# Side-chain recognition between a minibinder and a DinB-like protein

A tyrosine sits between two prolines on a short helical stretch of the target, a bacterial DinB-like domain-containing protein. Their rings form a largely nonpolar patch, with charged loops and a histidine-bearing helix nearby.

Target sequence: MRVTDLNDTEFIPYFQPYINKLGDLILIDSLEDGLEKTINFFQSIPEEKLEFRYAEDKWTIKEIINHLIDSERVFCYRALRFSRQDKTALVGFNEDAYVLNSNANDRQLKALLEEYSLLRQATIIMYKSFNSEVLKLKGQAGSGMVSVRALGFLIAGHEKHHCEVIKERYL

Starting minibinder, 81 residues: QRYRPLSREQIIRALRQLLRHIEARRRRAERRGNDKKARDLAEFQEDAQEILDDLIQNGADPKEAQEELYDVMEDYIYYLN

Folding the sequences together gives this model.
């Protein structure tokens, strides 16, 4: 499954710029990039930058990493339920409230990256278990419909977006 | 960057969905008294609405409209985060 296999009914337009960051990657490859490229990038960030905010109302780098972990857990939960043909409409989540209540700045980077790595490995195993029919299943999440494969690409594209933000605004 | 081309109708649908998303965030900012954020979001609404109007009323080229749409969307997600 490649990014170009997605059609515009498989995710809401708000997700399009995240998907656009992937070019035409294979789904599994896009997720696996995190286990080497993204972790190496986070490990390269100077210690003194980890709690830096480039503006008053913006997250620290630790809070961004925690947000990526939280978002991946939510996206995987949605993918799990839709893959099982569960028809329940799933609610969205308030990202700012999650970051506020995460206590991310008190966590060590090593601990955040350990959680990120273990979560991503579980995500990859789950997506490898899906056949092509399952990957196309859709469900209602937040403000619209999203497919199982679109959620996988969204994990990768959302992470790419935040890595770009860190590079451009924090470093 | 290259994208899969969208039809005029697909672009119109995307613009309408984007406008709904921005409106919801603007109302959240208003409820919290964040007037600067609400004004900034209103500007994103104006930008998206102009693209939509050009497609519906002025016969804008769908390829150019898609590029403009994606530029607005990218600026919007950077603004939110």
């Amino acid at each position: 499954m490649r990014v170009t296999d997605l059609n515009d009914t498989e995710f809401i337009p708000y997700f399009q710029p995240y998907i656009n960051k992937l070019g035409d990657l294979i789904l599994i490859d896009s997720l696996e990039d995190g286990l080497e490229k993204t972790i190496n990038f986070f490990q390269s960030i100077p210690e003194e930058k980890l709690e830096f905010r480039y503006a008053e109302d913006k997250w620290t780098i630790k809070e961004i990493i925690n947000h990526l972990i939280d978002s991946e857990r939510v996206f995987c939960y949605r993918a799990l339920r839709f893959s099982r043909q569960d028809k329940t409409a799933l609610v969205g989540f308030n990202e700012d409230a999650y970051v506020l209540n995460s206590n991310a700045n008190d966590r060590q980077l090593k601990a955040l990256l350990e959680e990120y790595s273990l979560l991503r490995q579980a995500t990859i195993i789950m997506y490898k278990s899906f056949n092509s029919e399952v990957l196309k299943l859709k469900g209602q999440a937040g403000s619209g419909m999203v497919s199982v494969r679109a959620l996988g690409f969204l994990i990768a594209g959302h992470e790419k977006h935040h890595c770009e933000v860190i590079k451009e605004r924090y470093l | 960057q290259r994208y899969r081309p969208l039809s005029r109708e697909q672009i119109i649908r995307a613009l309408r969905q984007l406008l709904r998303h921005i409106e919801a965030r603007r109302r959240r900012a208003e409820r919290r008294g964040n007037d600067k954020k609400a004004r900034d979001l209103a500007e994103f609404q104006e930008d998206a609405q102009e693209i939509l109007d050009d497609l519906i009323q002025n016969g804008a080229d769908p390829k150019e409209a898609q590029e403009e749409l994606y530029d607005v969307m990218e600026d919007y997600i950077y603004y939110l985060n």

Binder helices 1 and 3 initially meet this patch, made of target Pro13, Tyr14 and Pro17, while the binder's C-terminus lies against target His162. All structures and binding effects described here are computed, and none has been measured.

## 1. I77W

The swap I77W in helix 3 is predicted to be severely damaging. Binder Ile77 nestles among target Tyr14, Pro17, Tyr18 and His161, whereas the tryptophan variant cannot be placed reliably on the target. The indole is probably too large for this recess.

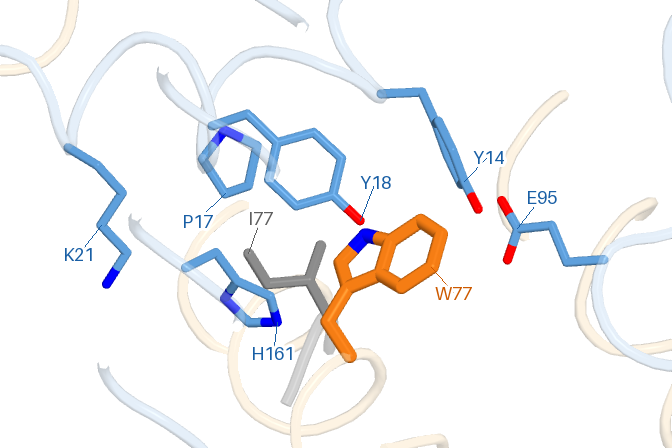
I77W near target Tyr14, Pro17, Tyr18 and His161, with the old side chain gray, the new one orange and target residues blue. Here and below, any dashes link polar atoms that lie close in one sampled model; the discussion ignores those that don't recur across predictions.

## 2. M73F

M73F gives a poorer predicted binder than the starting design. In helix 3, methionine lies against target Pro13, Gln16 and Pro17; phenylalanine keeps the prolines but trades Gln16 for Tyr14. Binder Leu80 meanwhile leaves target Tyr14, suggesting that the rigid ring disturbs neighboring packing.

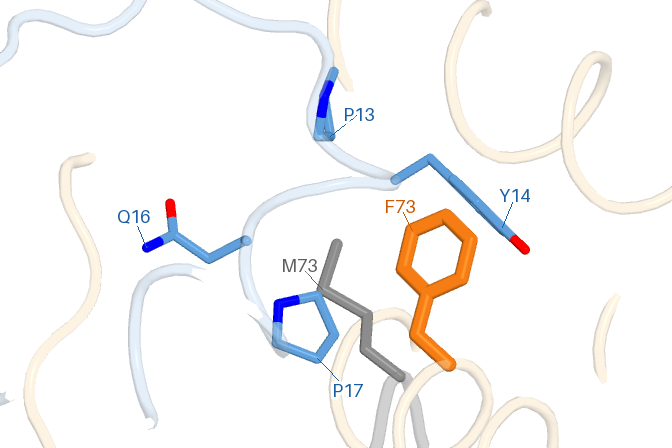
M73F beside target Pro13, Tyr14, Gln16 and Pro17.

## 3. Y3K, R13H and Y79N

Together, Y3K, R13H and Y79N are predicted to be harmful. Binder loop position 3 loses target Asn20, and His13 in helix 1 does not reproduce arginine's salt bridge to target Asp8. Binder position 79 retains its backbone hydrogen bond to target Lys58. The N-terminal losses may be responsible, but no swap is tested alone.

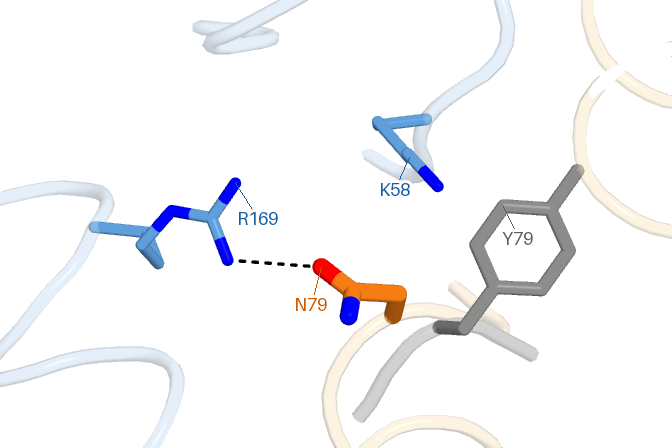
Y79N with target Lys58 and Arg169.

## 4. N81S

N81S, at the binder's C-terminus, is predicted to be advantageous. Asparagine rests against target His162, while serine hydrogen-bonds to His161 and touches Val165. The backbone of binder Tyr78 also gains a hydrogen bond to target Arg169. A shorter polar side chain seems to seat the tail better, and this variant becomes the best design so far.

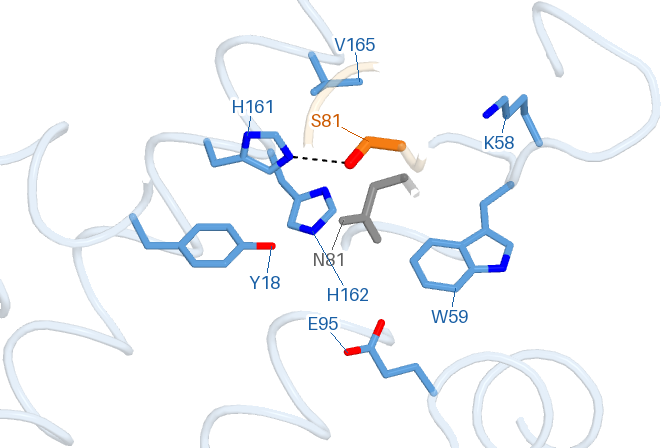
N81S among target residues including His161, His162 and Val165.

## 5. E43D

E43D is predicted to be harmless but brings no gain, so it is not kept. Neither acid at this helix 2 position makes lasting contact with the target, which probably explains why length matters little.

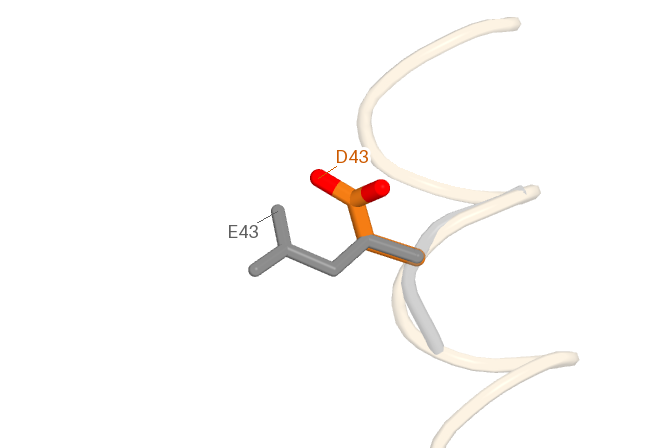
E43D, with no target residue near enough to draw.

## 6. Y76L

The helix 3 swap Y76L is predicted to be tolerated, with little change. Leucine lies against target Tyr14 as tyrosine does, implying that nonpolar surface suffices without an aromatic ring. The binder keeps Tyr76.

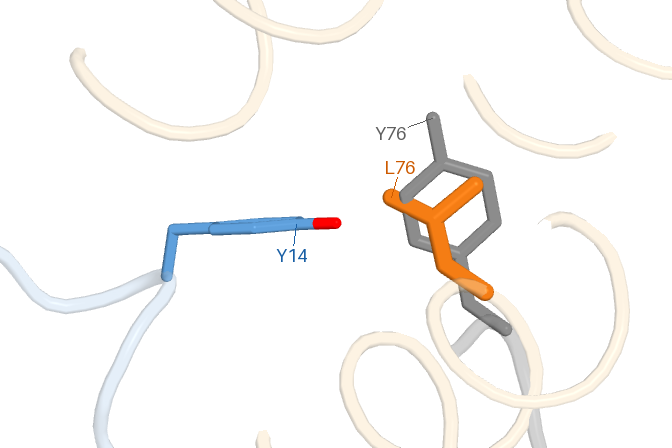
Y76L next to target Tyr14.

## 7. S81L

With S81L, the variant is a far poorer predicted binder. The terminal leucine contacts target Trp59 and His162, and its backbone bonds to Tyr54, but serine's hydrogen bond to target His161 disappears. Nonpolar bulk apparently cannot replace a small hydroxyl-bearing side chain here.

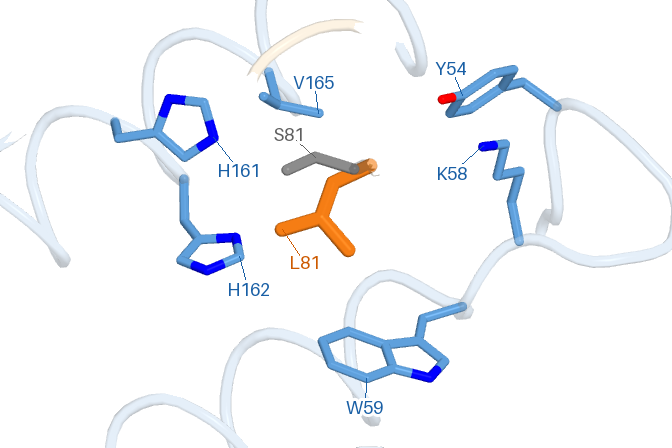
S81L near target Tyr54, Trp59, His161 and His162.

## 8. Q10L, Y78E and Y79Q

Combining Q10L, Y78E and Y79Q is predicted to be very harmful. Leu10 in helix 1 cannot keep glutamine's hydrogen bond to target Asp8. In helix 3, Glu78 gives up tyrosine's packing against target His161 and Val165, pairing with Arg169 but approaching the like-charged Glu168. Binder Gln79 adds a hydrogen bond to target Lys58. The whole binder shifts, and the cost cannot be assigned to one swap.

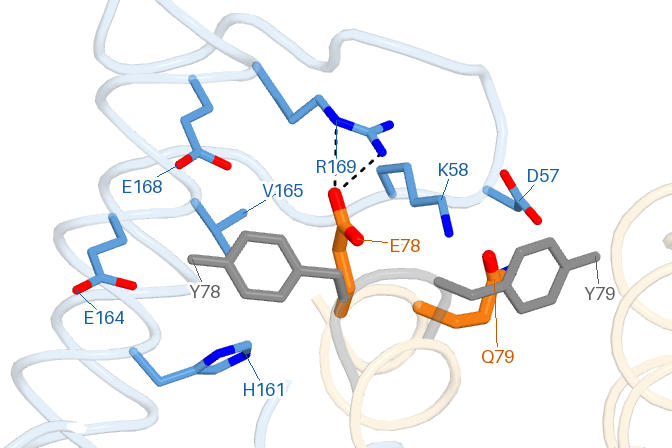
Y78E and Y79Q with target Lys58, His161, Val165, Glu168 and Arg169.

## 9. A14Q

A14Q in helix 1 is predicted to be neutral and is not carried forward. Both side chains lean on target Pro13, so there appears to be room for a longer, flexible residue.

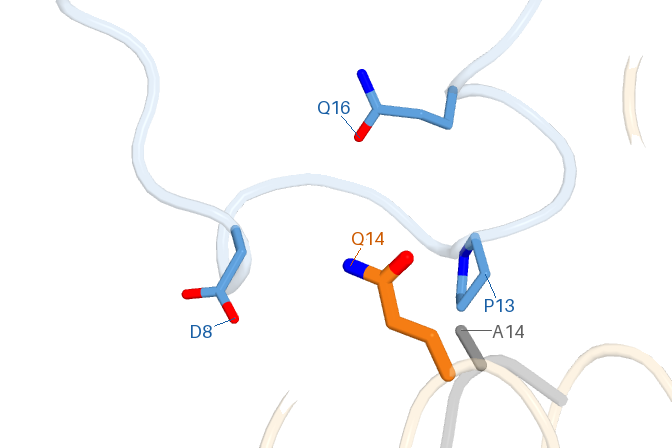
A14Q near target Asp8, Pro13 and Gln16.

## 10. R28Y

R28Y is predicted to be highly advantageous. Arginine in helix 1 forms a salt bridge with target Asp96; tyrosine instead lies across Asn94, Asp96 and Ala97. Farther away, binder Leu6 reaches target Pro13 and binder Gln17 moves to target Ile12, while salt bridges to target Asp8 and Lys21 lapse. Broad ring packing may be worth more here than ion pairs, which compete with water. This is now the best design so far.

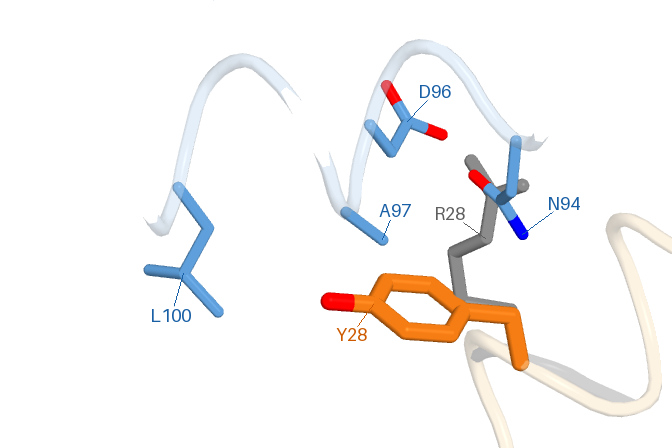
R28Y, with the old binder laid onto the new pose, beside target Asn94, Asp96, Ala97 and Leu100.

## 11. A14G

A14G yields a poorer predicted binder. Without alanine's methyl group, this position only grazes target Pro13, and binder Leu6 leaves that proline too. Lost packing and glycine's low helix propensity are both plausible causes.

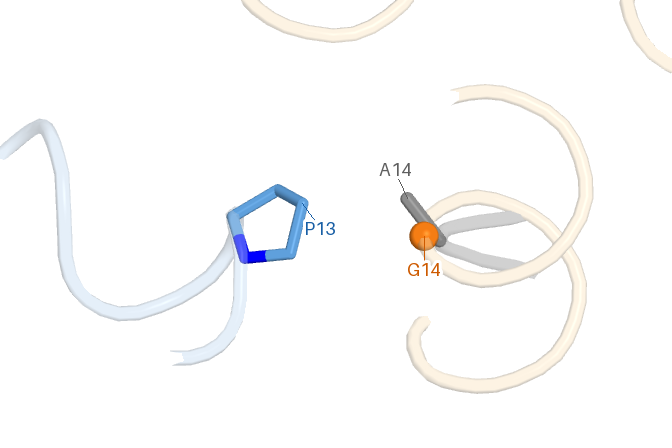
A14G opposite target Pro13.

## 12. R25Q, Y78R and S81E

The variant carrying R25Q, Y78R and S81E is a much poorer predicted binder. Gln25 in helix 1 loses arginine's faint contact with target residues 93–96. Binder Arg78 pairs with target Glu164 and Glu168 but sits near the positive Lys21 and Arg169. Binder Glu81 hydrogen-bonds to target Tyr18, His161 and His162, yet approaches the acidic Glu95. The binding pose moves; repulsion may outweigh the new bonds, though the swaps cannot be separated.

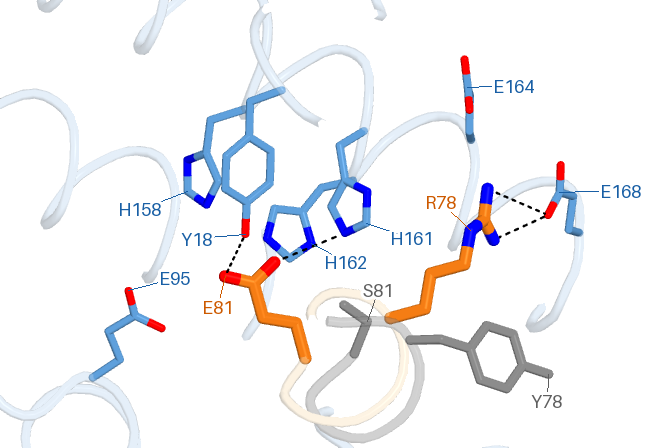
S81E and Y78R among target Tyr18, Glu95, His161, His162, Glu164 and Glu168.

## 13. Q17N, R32K and E74K

Q17N, R32K and E74K are jointly predicted to be damaging. In helix 1, the shorter Asn17 holds its hydrogen bond to the backbone of target Ser143 but loses Ile12, and Lys32 skims target Leu100 as arginine does. Lys74 in helix 3 settles against target Pro17. Reduced reach at binder position 17 is one possible cause.

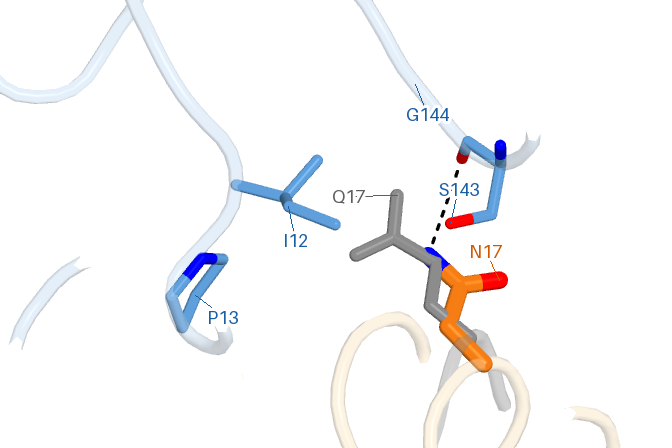
Q17N with target Ile12, Pro13, Ser143 and Gly144.

## 14. R32Q

On its own, R32Q is predicted to be harmful. Arginine and glutamine alike merely brush target Leu100 from the end of helix 1, so the contacts do not explain the result.

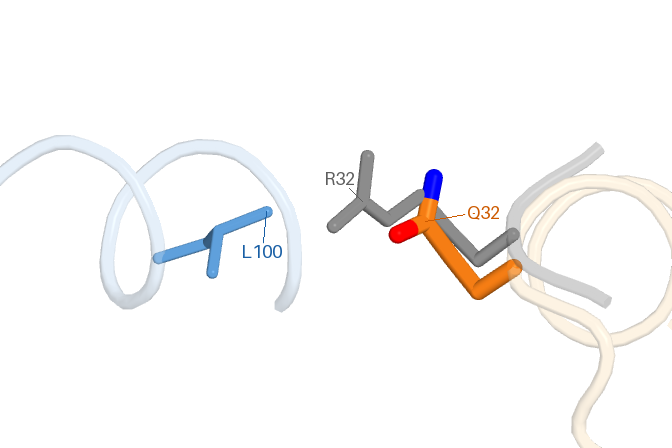
R32Q beside target Leu100.

## 15. A14Y

A14Y is predicted to be strongly damaging. The new tyrosine still meets target Pro13, but binder Leu6, Gln10 and Gln17 lose their respective contacts with target Pro13, Asp8 and Ile12. Since glutamine is tolerated here, the likely problem is rigid bulk that cannot bend aside.

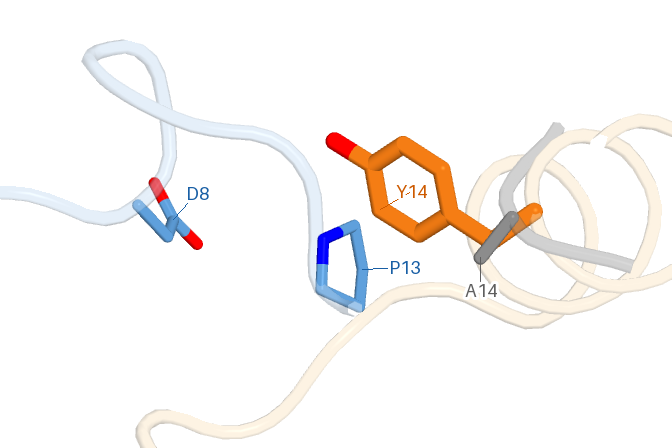
A14Y near target Asp8 and Pro13.

## 16. E46A, L69M and M73I

As a set, E46A, L69M and M73I are predicted to be helpful. In helix 3, Ile73 covers target Tyr14 and Pro17 where methionine covers Pro13 and Tyr14, and Met69 comes into light contact with target Pro13. Position 46 in helix 2 stays off the interface, while binder Arg25 gains a salt bridge to target Glu95. A compact, branched residue may suit the ring patch, but its contribution is not isolated. All three swaps enter the best design so far.

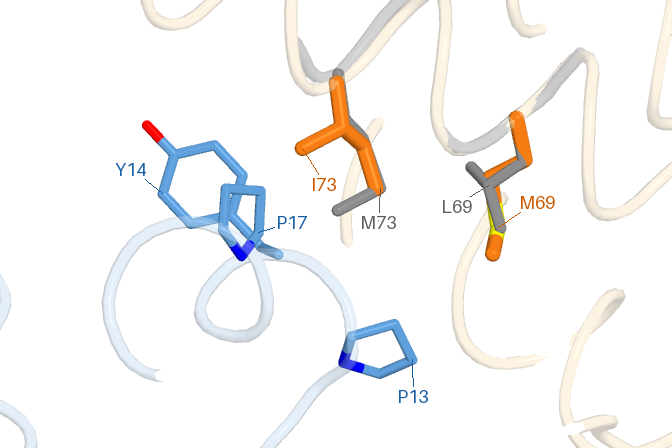
M73I and L69M with target Pro13, Tyr14 and Pro17.

## 17. D35K

The charge reversal D35K is predicted to be harmless, without benefit. Neither side chain engages the target steadily from this helix 2 position, and the binder retains Asp35.

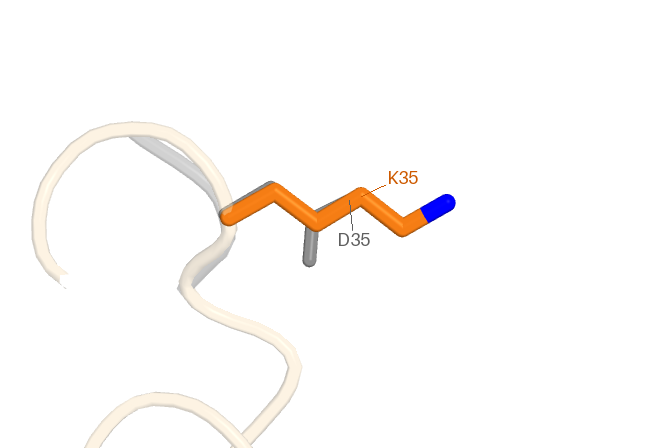
D35K, with no target residue close enough to show.

## 18. R26K

R26K leaves predicted binding essentially unchanged and is not adopted. The swap preserves a positive charge in helix 1, at a position with no persistent target contact before or after.

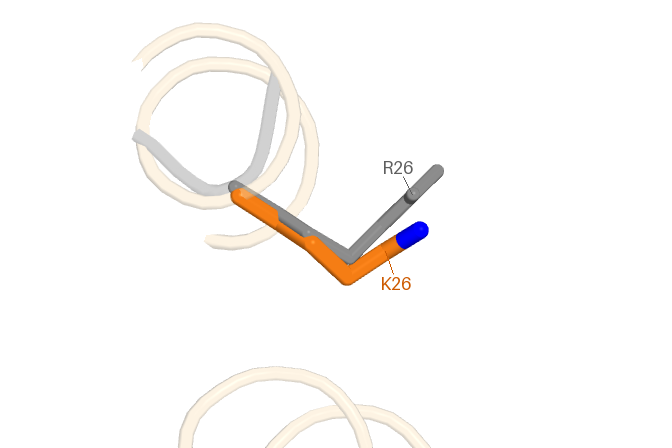
R26K, with no target residue within drawing range.

## The final design and what the target wants

The best design overall is variant 16, which carries R28Y, E46A, L69M, M73I and N81S. It is a far better predicted binder than the starting design, and its interface is modelled with confidence.

Final sequence: QRYRPLSREQIIRALRQLLRHIEARRRYAERRGNDKKARDLAEFQADAQEILDDLIQNGADPKEAQEEMYDVIEDYIYYLS

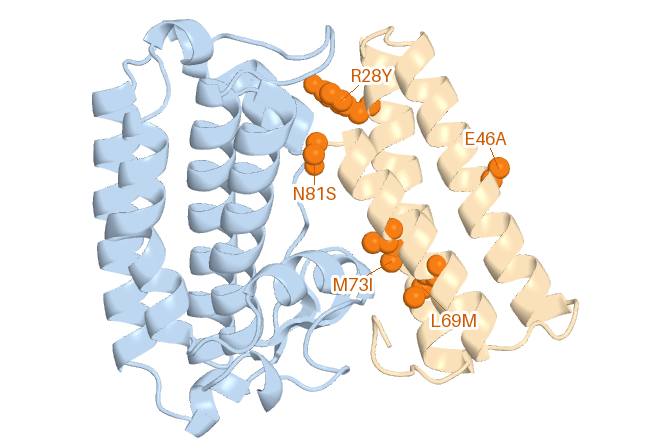
The final complex, with the target pale blue, the binder pale orange and side chains that differ from the start as orange spheres.

The predictions favor moderately sized nonpolar side chains over target Tyr14 and Pro17: isoleucine at binder positions 73 and 77, with either tyrosine or leucine at 76. Opposite target Pro13, binder position 14 accepts alanine or flexible glutamine. The clearest predicted gains lie beyond this patch, with binder Tyr28 across target Asn94, Asp96 and Ala97, and the small, polar Ser81 bonded to target His161.

Binder Gln10, Gln17 and Tyr78 seem worth keeping, although the evidence comes only from combined swaps, and Arg32 is preferred to glutamine for no evident reason. Binder positions 26, 35 and 43, off the interface, tolerate the swaps tried. The predictions disfavor aromatic bulk at binder positions 14, 73 and 77, glycine at 14, leucine at 81 and, less certainly, charged side chains at 78 and 81, where they meet like charges on the target.